The starting design is an antibody Fv that sits against an HTH iclR-type domain-containing protein from Halobacteria. Every structure and outcome here comes from computation, and none has been measured.

Target sequence: MRKSGSWMTIWDDRILEYIRKEDSGSPKQLAESGYVRVSKSHVSRRLRTLAEHGLLTHLGNGVYVITERGEAYLDGELDTGEAGSDASLEADSGNGDGNEG

Starting design: VH: EVQLVQSGAEVKKPGASVKVSCKASGYIPIVLKIHWVRQAPGQGLEWIGGILLFFGYAKYRQKFQGRVTMTADTSTSTVYMELSSLRSEDTAVYYCARDPGFSFTPNPEPTKAVWGQGTLVTVSS VL: DVQVTQSPSSLSASVGDRVTITCRSSQSLLLTGGINLLSWYLHKPGKAPQLLIYEASIRASGVPDRFSGSGSGTDFTLTISSLQPEDFATYYCMQDYYSPKTFGQGTKVEIK

The two are predicted to dock like this:
Amino acid sequence: MRKSGSWMTIWDDRILEYIRKEDSGSPKQLAESGYVRVSKSHVSRRLRTLAEHGLLTHLGNGVYVITERGEAYLDGELDTGEAGSDASLEADSGNGDGNEG
Amino acid sequence: EVQLVQSGAEVKKPGASVKVSCKASGYIPIVLKIHWVRQAPGQGLEWIGGILLFFGYAKYRQKFQGRVTMTADTSTSTVYMELSSLRSEDTAVYYCARDPGFSFTPNPEPTKAVWGQGTLVTVSS
Amino acid sequence: DVQVTQSPSSLSASVGDRVTITCRSSQSLLLTGGINLLSWYLHKPGKAPQLLIYEASIRASGVPDRFSGSGSGTDFTLTISSLQPEDFATYYCMQDYYSPKTFGQGTKVEIK
């Protein structure tokens, strides 16, 4: 079960899900997907907010990718309502390694 | 429409490295994700990793972490997969591929799935 | 890693038979927006894999109507309504919800 902070909106889960599936996302991609049903400008604001909270990384040209923290959130392993929480994501872990040993 | 063409077959000794290329052609979108999948003889399909061509951003399956490197040459629209410290169990056909785009039913307009022709890598002593 | 398991591992069938292959995921593949991230591939030796079905039920471009996919959450089915000579191949399901992508072990469909 995902643990969403009060700053998150219902569309944030869909944005993160899209980006994990597609390995990237931009306001144009997401607004045109039909999966996220809000305006391109609203998507753009959410992408920035998600990145500010460490769930996404901006690569440039409006393109975002998911971080290890974003993966952990989607998997129910991170509570985004806990300020300064380090949900046991080790620094030596590779990005996107939702693996077992 | 994107087309993917791979480099030719390779024969390597254990301990060597191999670098397989995958050239994208046709209409190439600015966000193009290329995956690598292999099949060893008598085995199923195995995902290795993927890369965003124009951003050079790569993700690898943990099993291959430390042995695989994916890179891109944006000037030629080509991605490369390099596998080091080769062992006999790395003998396989290696494919690059693009998955269909995310769609929303009932009116899907998916990007078509595209696969390279495959590259046989044989590791023998 | 999230496991997907196919059943059966192999089967023998004749041209014209109805074939059913199942795929079970260890975790739900259903997105918040109601889409299941499960694909089906056909693979013949010496050829690249061919996408048949994506998002559990959508036929890929150019795939004949005899192929259909169904299911949701953890349980999925590929159905071939009337097997043709070109359909003798190995079939794989693949989940794309969790990283890393994982394939089922394959189902070999052989001529009887």

Residues are numbered sequentially along each chain. Light-chain CDR-L1 gathers around target Glu17 and Tyr35, while heavy-chain Phe102 in CDR-H3 rests against target Tyr18, Lys21 and Tyr35. Heavy-chain Phe55 and Tyr57 cover the strands around target Leu59. Salt bridges join heavy-chain Lys33 to target Asp23, heavy-chain Lys59 to target Glu71, and light-chain Asp96 to target Lys21.

Trial 1. How does a design with heavy-chain p.Phe104Gly and p.Thr105Asp compare with the start?

Prediction: It probably outperforms the start, and becomes the running best. In CDR-H3, glycine gives up the ring's packing on target Gly34, while the aspartate makes a backbone-to-backbone hydrogen bond with target Ser33, where threonine has no steady contact. A more flexible loop may let the backbones meet, but neither swap can claim the gain alone.

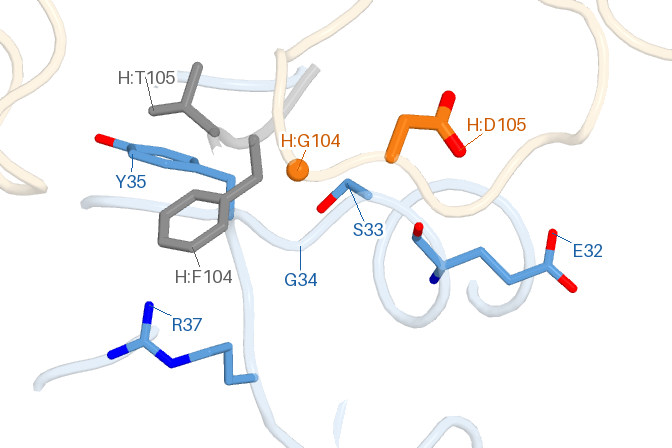
Heavy-chain p.Phe104Gly and p.Thr105Asp near target Ser33 and Gly34, with old side chains gray, new ones orange and target residues blue. Only one of the repeated predictions is pictured each time, with dashes for its possible hydrogen bonds; some don't hold up in repeat predictions, and the text doesn't count them.

Trial 2. Is heavy-chain p.Val31His worth making?

Prediction: Not for binding, where no change is expected. Valine and histidine both lie against target Gln29 from CDR-H1, so the polar ring seems to add little. Valine stays.

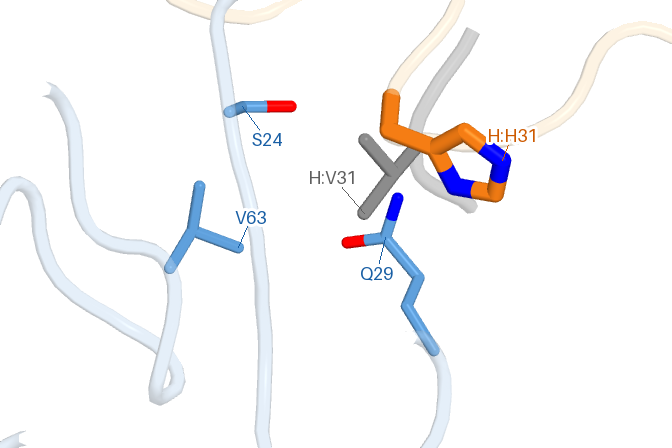
Heavy-chain p.Val31His with target Ser24, Gln29 and Val63.

Trial 3. Can you tell whether light-chain p.Leu37Ser improves affinity?

Prediction: Yes, computed affinity improves, and the swap is carried forward. Leucine in CDR-L1 only leans on target Lys21, whereas serine also hydrogen-bonds to it, and light-chain Tyr97 gains contact with the same lysine. A small hydroxyl group plausibly suits the lysine's charged tip.

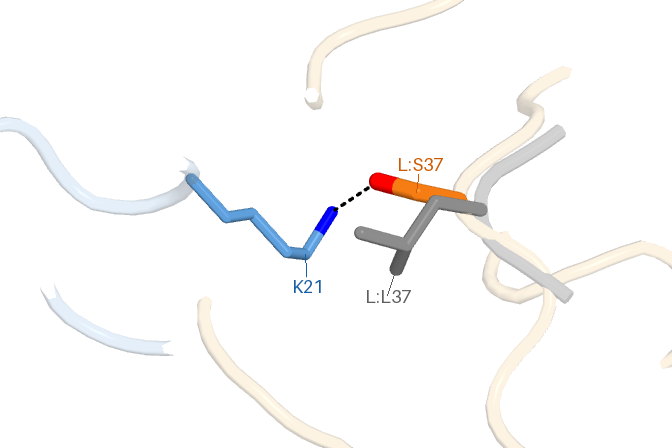
Light-chain p.Leu37Ser beside target Lys21.

Trial 4. If we introduce heavy-chain p.Tyr57Met and p.Phe102Asp with light-chain p.Ser99Arg, should we expect improvement?

Prediction: No, expect a decline, so none is kept. Methionine preserves the tyrosine's contacts with target Leu59 and Val65, and arginine adds a salt bridge to target Asp23 and a bond to the backbone of target Arg20. Aspartate, however, loses the phenylalanine's packing against target Tyr18, Lys21, Glu22 and Tyr35. A short, charged group on that partly aromatic surface is the likeliest cost.

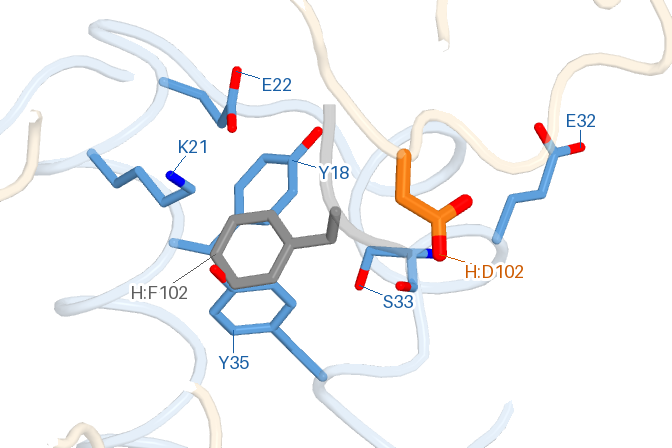
Heavy-chain p.Phe102Asp with target Tyr18, Lys21, Glu22 and Tyr35.

Trial 5. Do heavy-chain p.Lys33Tyr and p.Phe55Val hurt or help?

Prediction: They hurt modelled binding greatly and are dropped. Tyrosine still touches target Asp23 but cannot replace the salt bridge, and valine reaches target Leu59 while losing target Val63. The pose shifts, and heavy-chain Phe102 comes away from target Tyr18, Lys21 and Glu22. Either swap could be responsible.

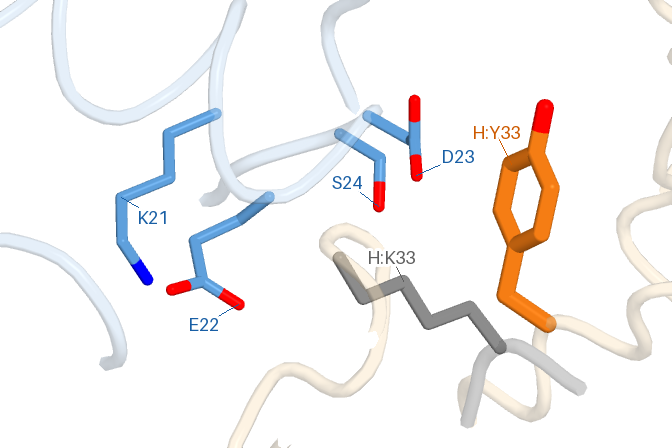
Heavy-chain p.Lys33Tyr near target Glu22, Asp23 and Ser24.

Trial 6. Are heavy-chain p.Asp105His and p.Pro106Arg deleterious?

Prediction: No, they are predicted to be neutral, and the running best stands. Histidine settles against target Arg37, whereas aspartate only grazes target Glu32 and Ser33 in this comparison. Arginine loses most of proline's contact with target Glu32, so these CDR-H3 changes may offset each other.

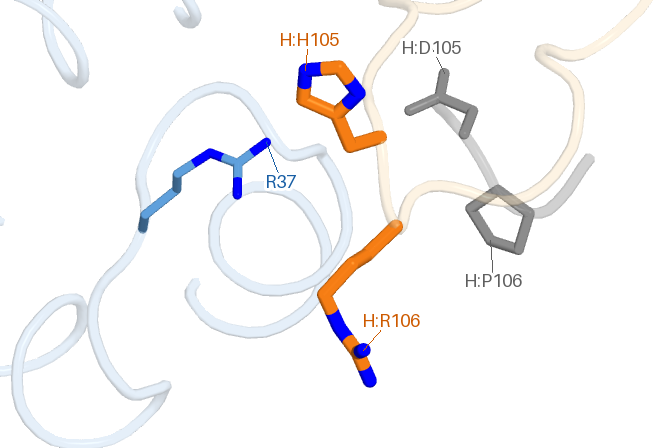
Heavy-chain p.Asp105His and p.Pro106Arg near target Arg37, with the old binder laid onto the new pose.

Trial 7. How do light-chain p.Ile35Gly and p.Ser99Gly fare against the running best?

Prediction: The variant probably underperforms by a wide margin, and is set aside. Removing the isoleucine side chain ends its contact with target Tyr35, while light-chain position 99 contributes little before or after. Heavy-chain Phe102 also loses its hold on the target helix. The isoleucine may help seat the wider interface, although extra glycines could also loosen both loops.

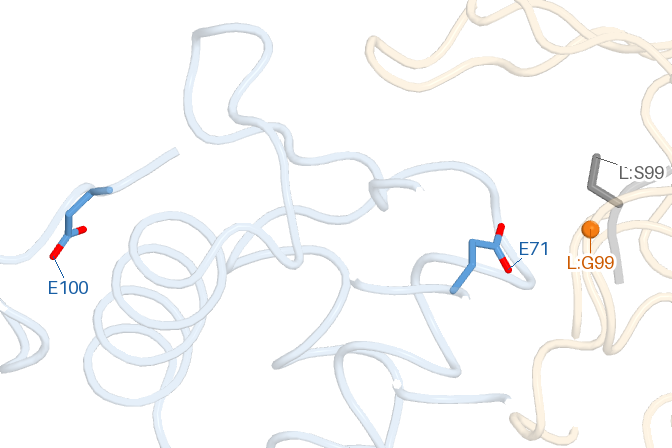
Light-chain p.Ser99Gly with target Glu71 and Glu100.

Trial 8. Is it worth pairing heavy-chain p.Phe102Leu with light-chain p.Tyr97Lys?

Prediction: Probably not; binding is predicted to fall sharply, and neither is kept. Leucine retains most of the phenylalanine's contacts. In CDR-L3, lysine gives up the tyrosine's packing on target Glu17, Arg20 and Lys21 and, despite a backbone hydrogen bond to target Arg20, puts a positive charge near target Arg2. Lost packing and repulsion make it the stronger suspect.

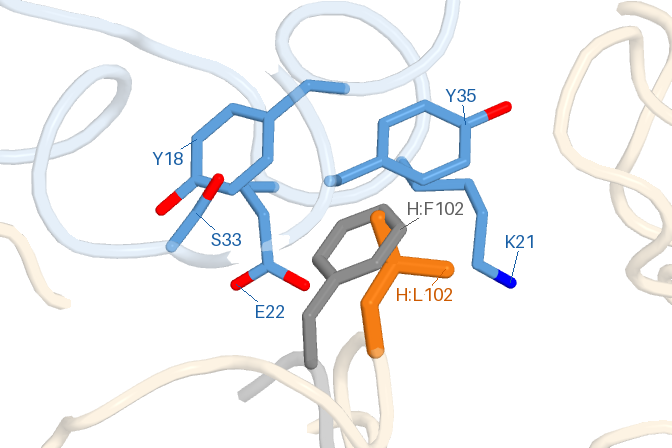
Heavy-chain p.Phe102Leu among target Tyr18, Lys21 and Tyr35.

Trial 9. Would you say light-chain p.Gly33Gln improves affinity?

Prediction: No, computed affinity drops, so glycine stays. Glutamine lies against target Arg14 and Tyr35, but the glycine's backbone hydrogen bond to that tyrosine disappears. This stretch of CDR-L1 may need a backbone shape that glycine adopts most easily.

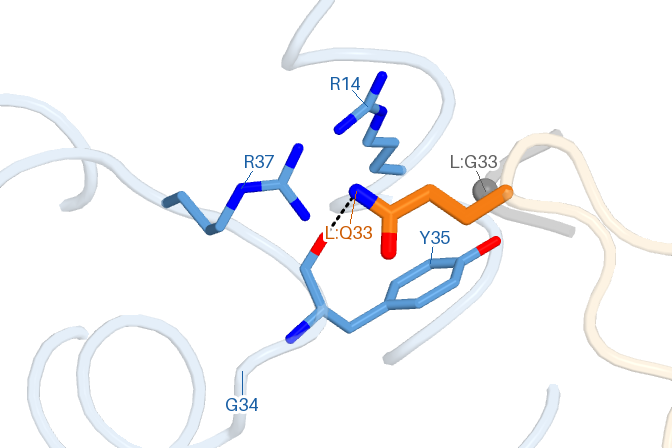
Light-chain p.Gly33Gln near target Arg14 and Tyr35.

Trial 10. Should we expect improvement from heavy-chain p.Lys33Ser and p.Asp99Phe with light-chain p.Ser37Leu?

Prediction: Yes, improvement is expected, and this becomes the running best. Serine trades the lysine's salt bridge with target Asp23 for a hydrogen bond, and heavy-chain His35 now bonds to that aspartate too, perhaps because there is more room. Heavy-chain position 99 makes no lasting target contact in either form, so any effect is presumably indirect. The restored leucine touches target Lys21 without the serine's hydrogen bond, while the backbone of heavy-chain Pro100 gains one to that lysine. The credit belongs to the combination.

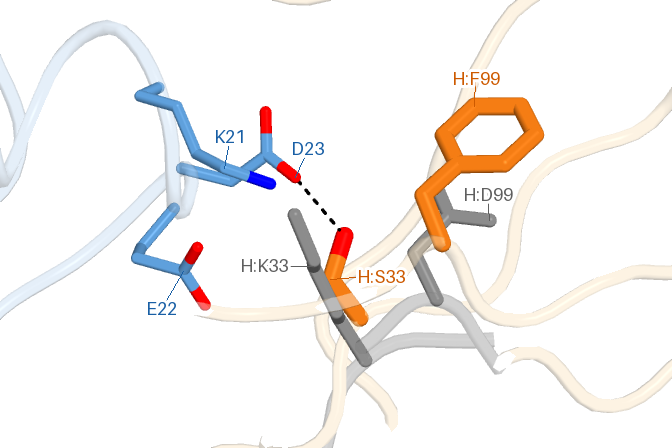
Heavy-chain p.Lys33Ser and p.Asp99Phe with target Lys21, Glu22 and Asp23.

Trial 11. How does a design with heavy-chain p.Val31Leu and p.Phe102Leu compare with the running best?

Prediction: It probably matches it, and is not adopted. The CDR-H1 leucine touches target Gln29 and Val63 as valine does. The CDR-H3 leucine still covers target Tyr18, Lys21 and Tyr35, and meets target Glu22 through a backbone hydrogen bond. An aromatic ring thus seems dispensable here, which points to the lysine in trial 8, though the background differs.

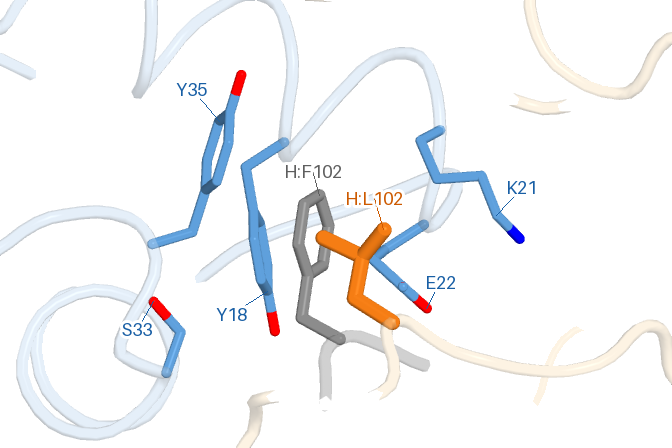
Heavy-chain p.Phe102Leu with target Tyr18, Lys21, Glu22 and Tyr35.

Trial 12. Are heavy-chain p.Gly56His and light-chain p.Tyr98Ile worth making?

Prediction: Not for binding; no change is expected, and neither is kept. The CDR-H2 position stays clear of the target, and isoleucine takes over the tyrosine's contact with target Arg20. Light-chain Tyr97 loses contact with target Arg2 and Glu17 at no evident cost.

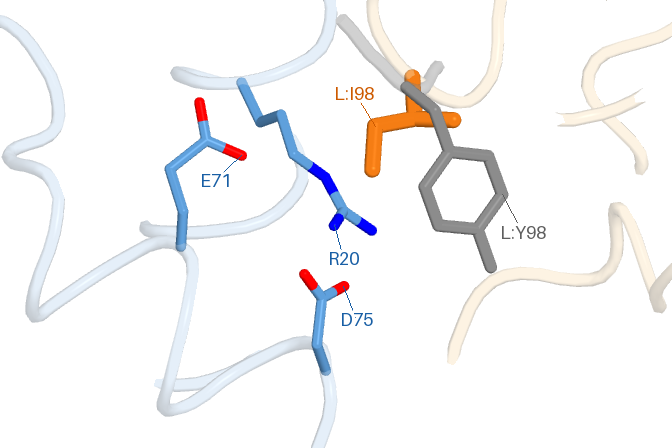
Light-chain p.Tyr98Ile near target Arg20, Glu71 and Asp75.

Trial 13. Does heavy-chain p.Val31Leu alone improve affinity?

Prediction: No, modelled affinity is steady, and valine remains. Leucine keeps the contacts with target Gln29 and Val63 and reaches target Gly25 as well, but that extra reach apparently buys nothing.

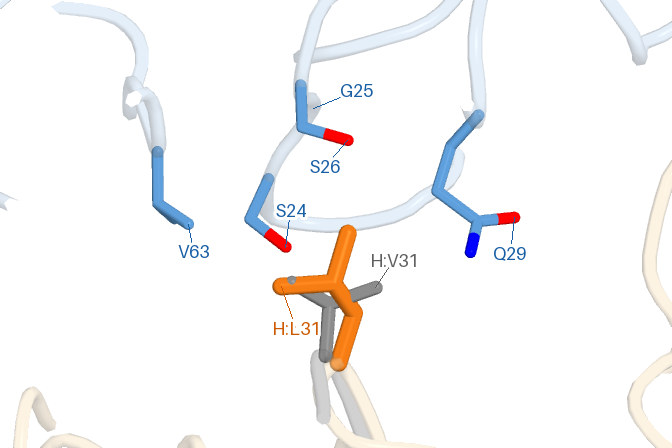
Heavy-chain p.Val31Leu with target Gly25, Gln29 and Val63.

Trial 14. If we introduce heavy-chain p.Val31Gly, should the binder improve?

Prediction: No, expect no meaningful change, so the running best holds. Glycine exchanges packing on target Gln29 and Val63 for a backbone hydrogen bond to target Ser24, and heavy-chain Ile30 takes over at target Val63. With histidine and leucine also tolerated, this side chain appears to matter little.

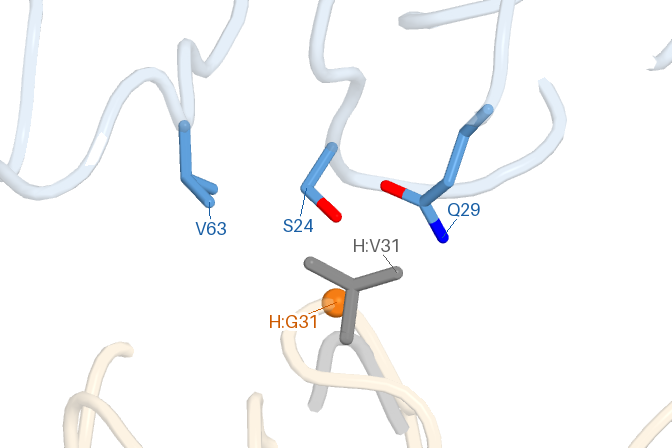
Heavy-chain p.Val31Gly near target Ser24, Gln29 and Val63.

Trial 15. Do light-chain p.Gly33Ile, p.Asp96Ser and p.Tyr97Gln hurt or help?

Prediction: They hurt predicted binding severely and are discarded. Isoleucine touches target Arg14 and Tyr35 but loses glycine's backbone bond, echoing trial 9. Serine forfeits the salt bridge to target Lys21. Glutamine hydrogen-bonds to target Arg20 but lacks the tyrosine's packing and its bond to target Arg2. Each loss could contribute, and this trial cannot separate them.

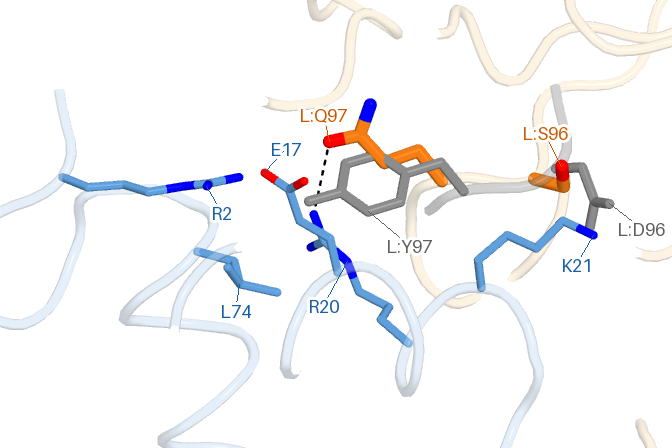
Light-chain p.Tyr97Gln and p.Asp96Ser with target Arg2, Glu17, Arg20 and Lys21.

Trial 16. Is it deleterious to combine heavy-chain p.Pro29Asp and p.Ser33Lys with light-chain p.Pro100Leu?

Prediction: No, the computed effect is neutral, and the running best is unchanged. Neither proline position engages the target before or after. Lysine restores its salt bridge to target Asp23, which heavy-chain Lys59 also reaches, while heavy-chain His35 loses its bond there. Either arrangement seems to satisfy the aspartate, a caution against crediting serine alone for trial 10.

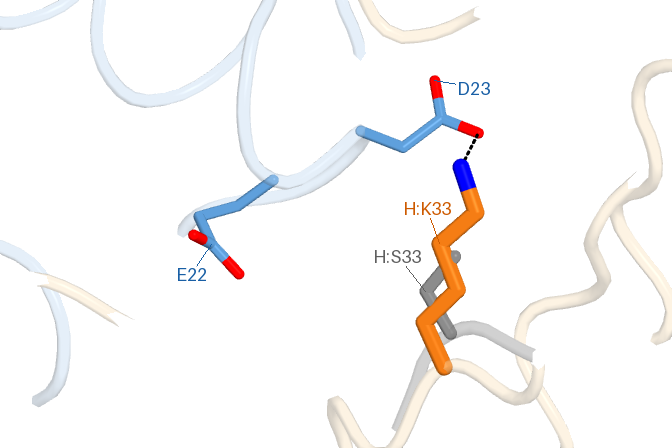
Heavy-chain p.Ser33Lys beside target Glu22 and Asp23.

Trial 17. How do heavy-chain p.Leu52Gln and light-chain p.Ser99Arg fare against the running best?

Prediction: The variant probably matches it, and is not carried forward. In CDR-H2, glutamine loses leucine's packing on target Asp23 and Ser24, only brushing the latter. Arginine forms a salt bridge with target Glu71, which serine scarcely reaches. The effects may cancel, or both may be small.

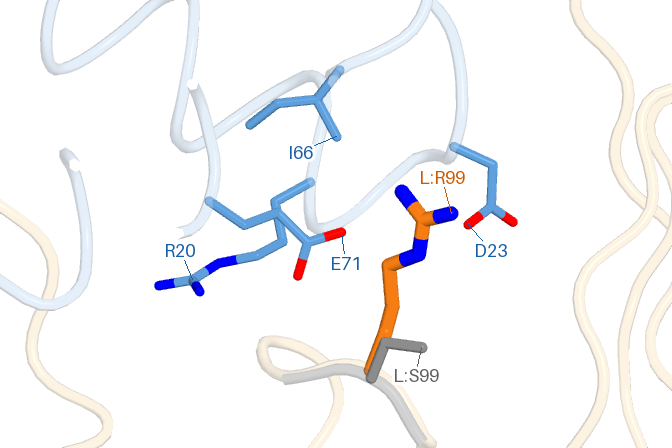
Light-chain p.Ser99Arg with target Arg20, Asp23 and Glu71.

Trial 18. Is it worth combining heavy-chain p.Pro106Leu and light-chain p.Leu31Asp?

Prediction: Not for binding, which is expected to hold level, so neither is kept. The new CDR-H3 leucine bonds backbone to backbone with target Glu32, which proline only skims. In CDR-L1, aspartate replaces packing on target Glu17 and Tyr35 with a hydrogen bond to the tyrosine and a like charge near the glutamate. Heavy-chain Asp105 loses its bond to target Ser33, so gains and losses plausibly balance.

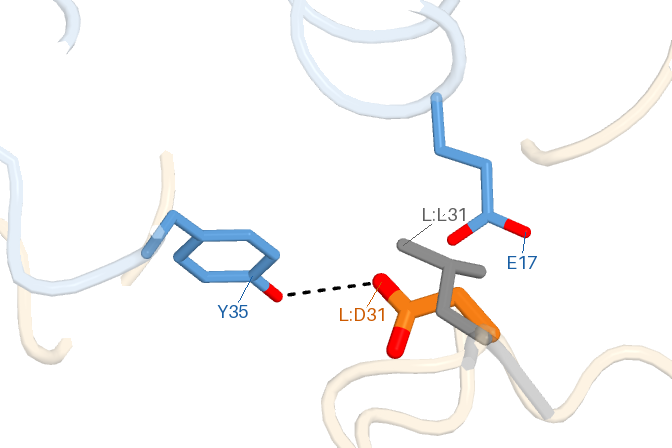
Light-chain p.Leu31Asp near target Glu17 and Tyr35.

The best of the series is the trial 10 design, predicted to be far better than the start, with a confidently modelled interface. It carries heavy-chain p.Lys33Ser, p.Asp99Phe, p.Phe104Gly and p.Thr105Asp, and its light chain is back to the starting sequence.

Final design: VH: EVQLVQSGAEVKKPGASVKVSCKASGYIPIVLSIHWVRQAPGQGLEWIGGILLFFGYAKYRQKFQGRVTMTADTSTSTVYMELSSLRSEDTAVYYCARFPGFSGDPNPEPTKAVWGQGTLVTVSS VL: DVQVTQSPSSLSASVGDRVTITCRSSQSLLLTGGINLLSWYLHKPGKAPQLLIYEASIRASGVPDRFSGSGSGTDFTLTISSLQPEDFATYYCMQDYYSPKTFGQGTKVEIK

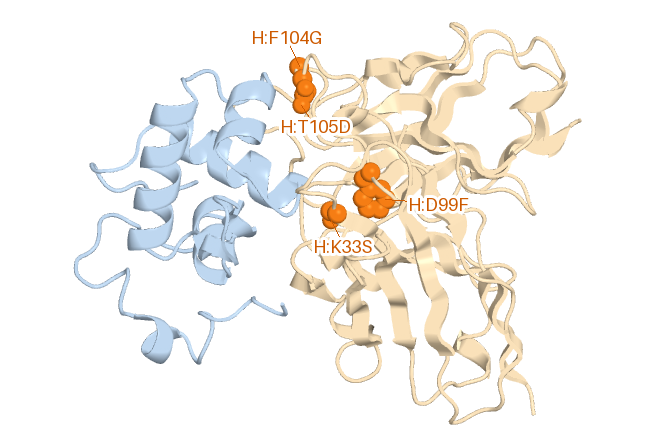
The whole final complex, with the target pale blue, the binder pale orange and side chains that differ from the start as orange spheres.

What, then, does this target want? The predictions favor a binder centred on the target helix from Glu17 to Glu22 and on target loop residues Asp23 and Tyr35. They favor a sizeable hydrophobic side chain, phenylalanine or leucine, at heavy-chain position 102, with light-chain Gly33 and Ile35 against target Tyr35. Light-chain Asp96 pairs with target Lys21, and light-chain Tyr97 lies along the helix. Target Asp23 appears to want hydrogen-bond donors or a positive charge, supplied by heavy-chain Ser33 with His35, or by lysine. Heavy-chain Phe55 and Tyr57 cover the hydrophobic strands, and heavy-chain Gly104 with Asp105 is favored beside target Ser33.

Heavy-chain position 31 tolerates variety. The predictions disfavor a bulky side chain at light-chain position 33. Less certainly, because the swaps come in groups, they disfavor aspartate at heavy-chain position 102, tyrosine at heavy-chain position 33 together with valine at 55, and giving up light-chain Ile35, Asp96 or Tyr97, especially for a positive charge near target Arg2.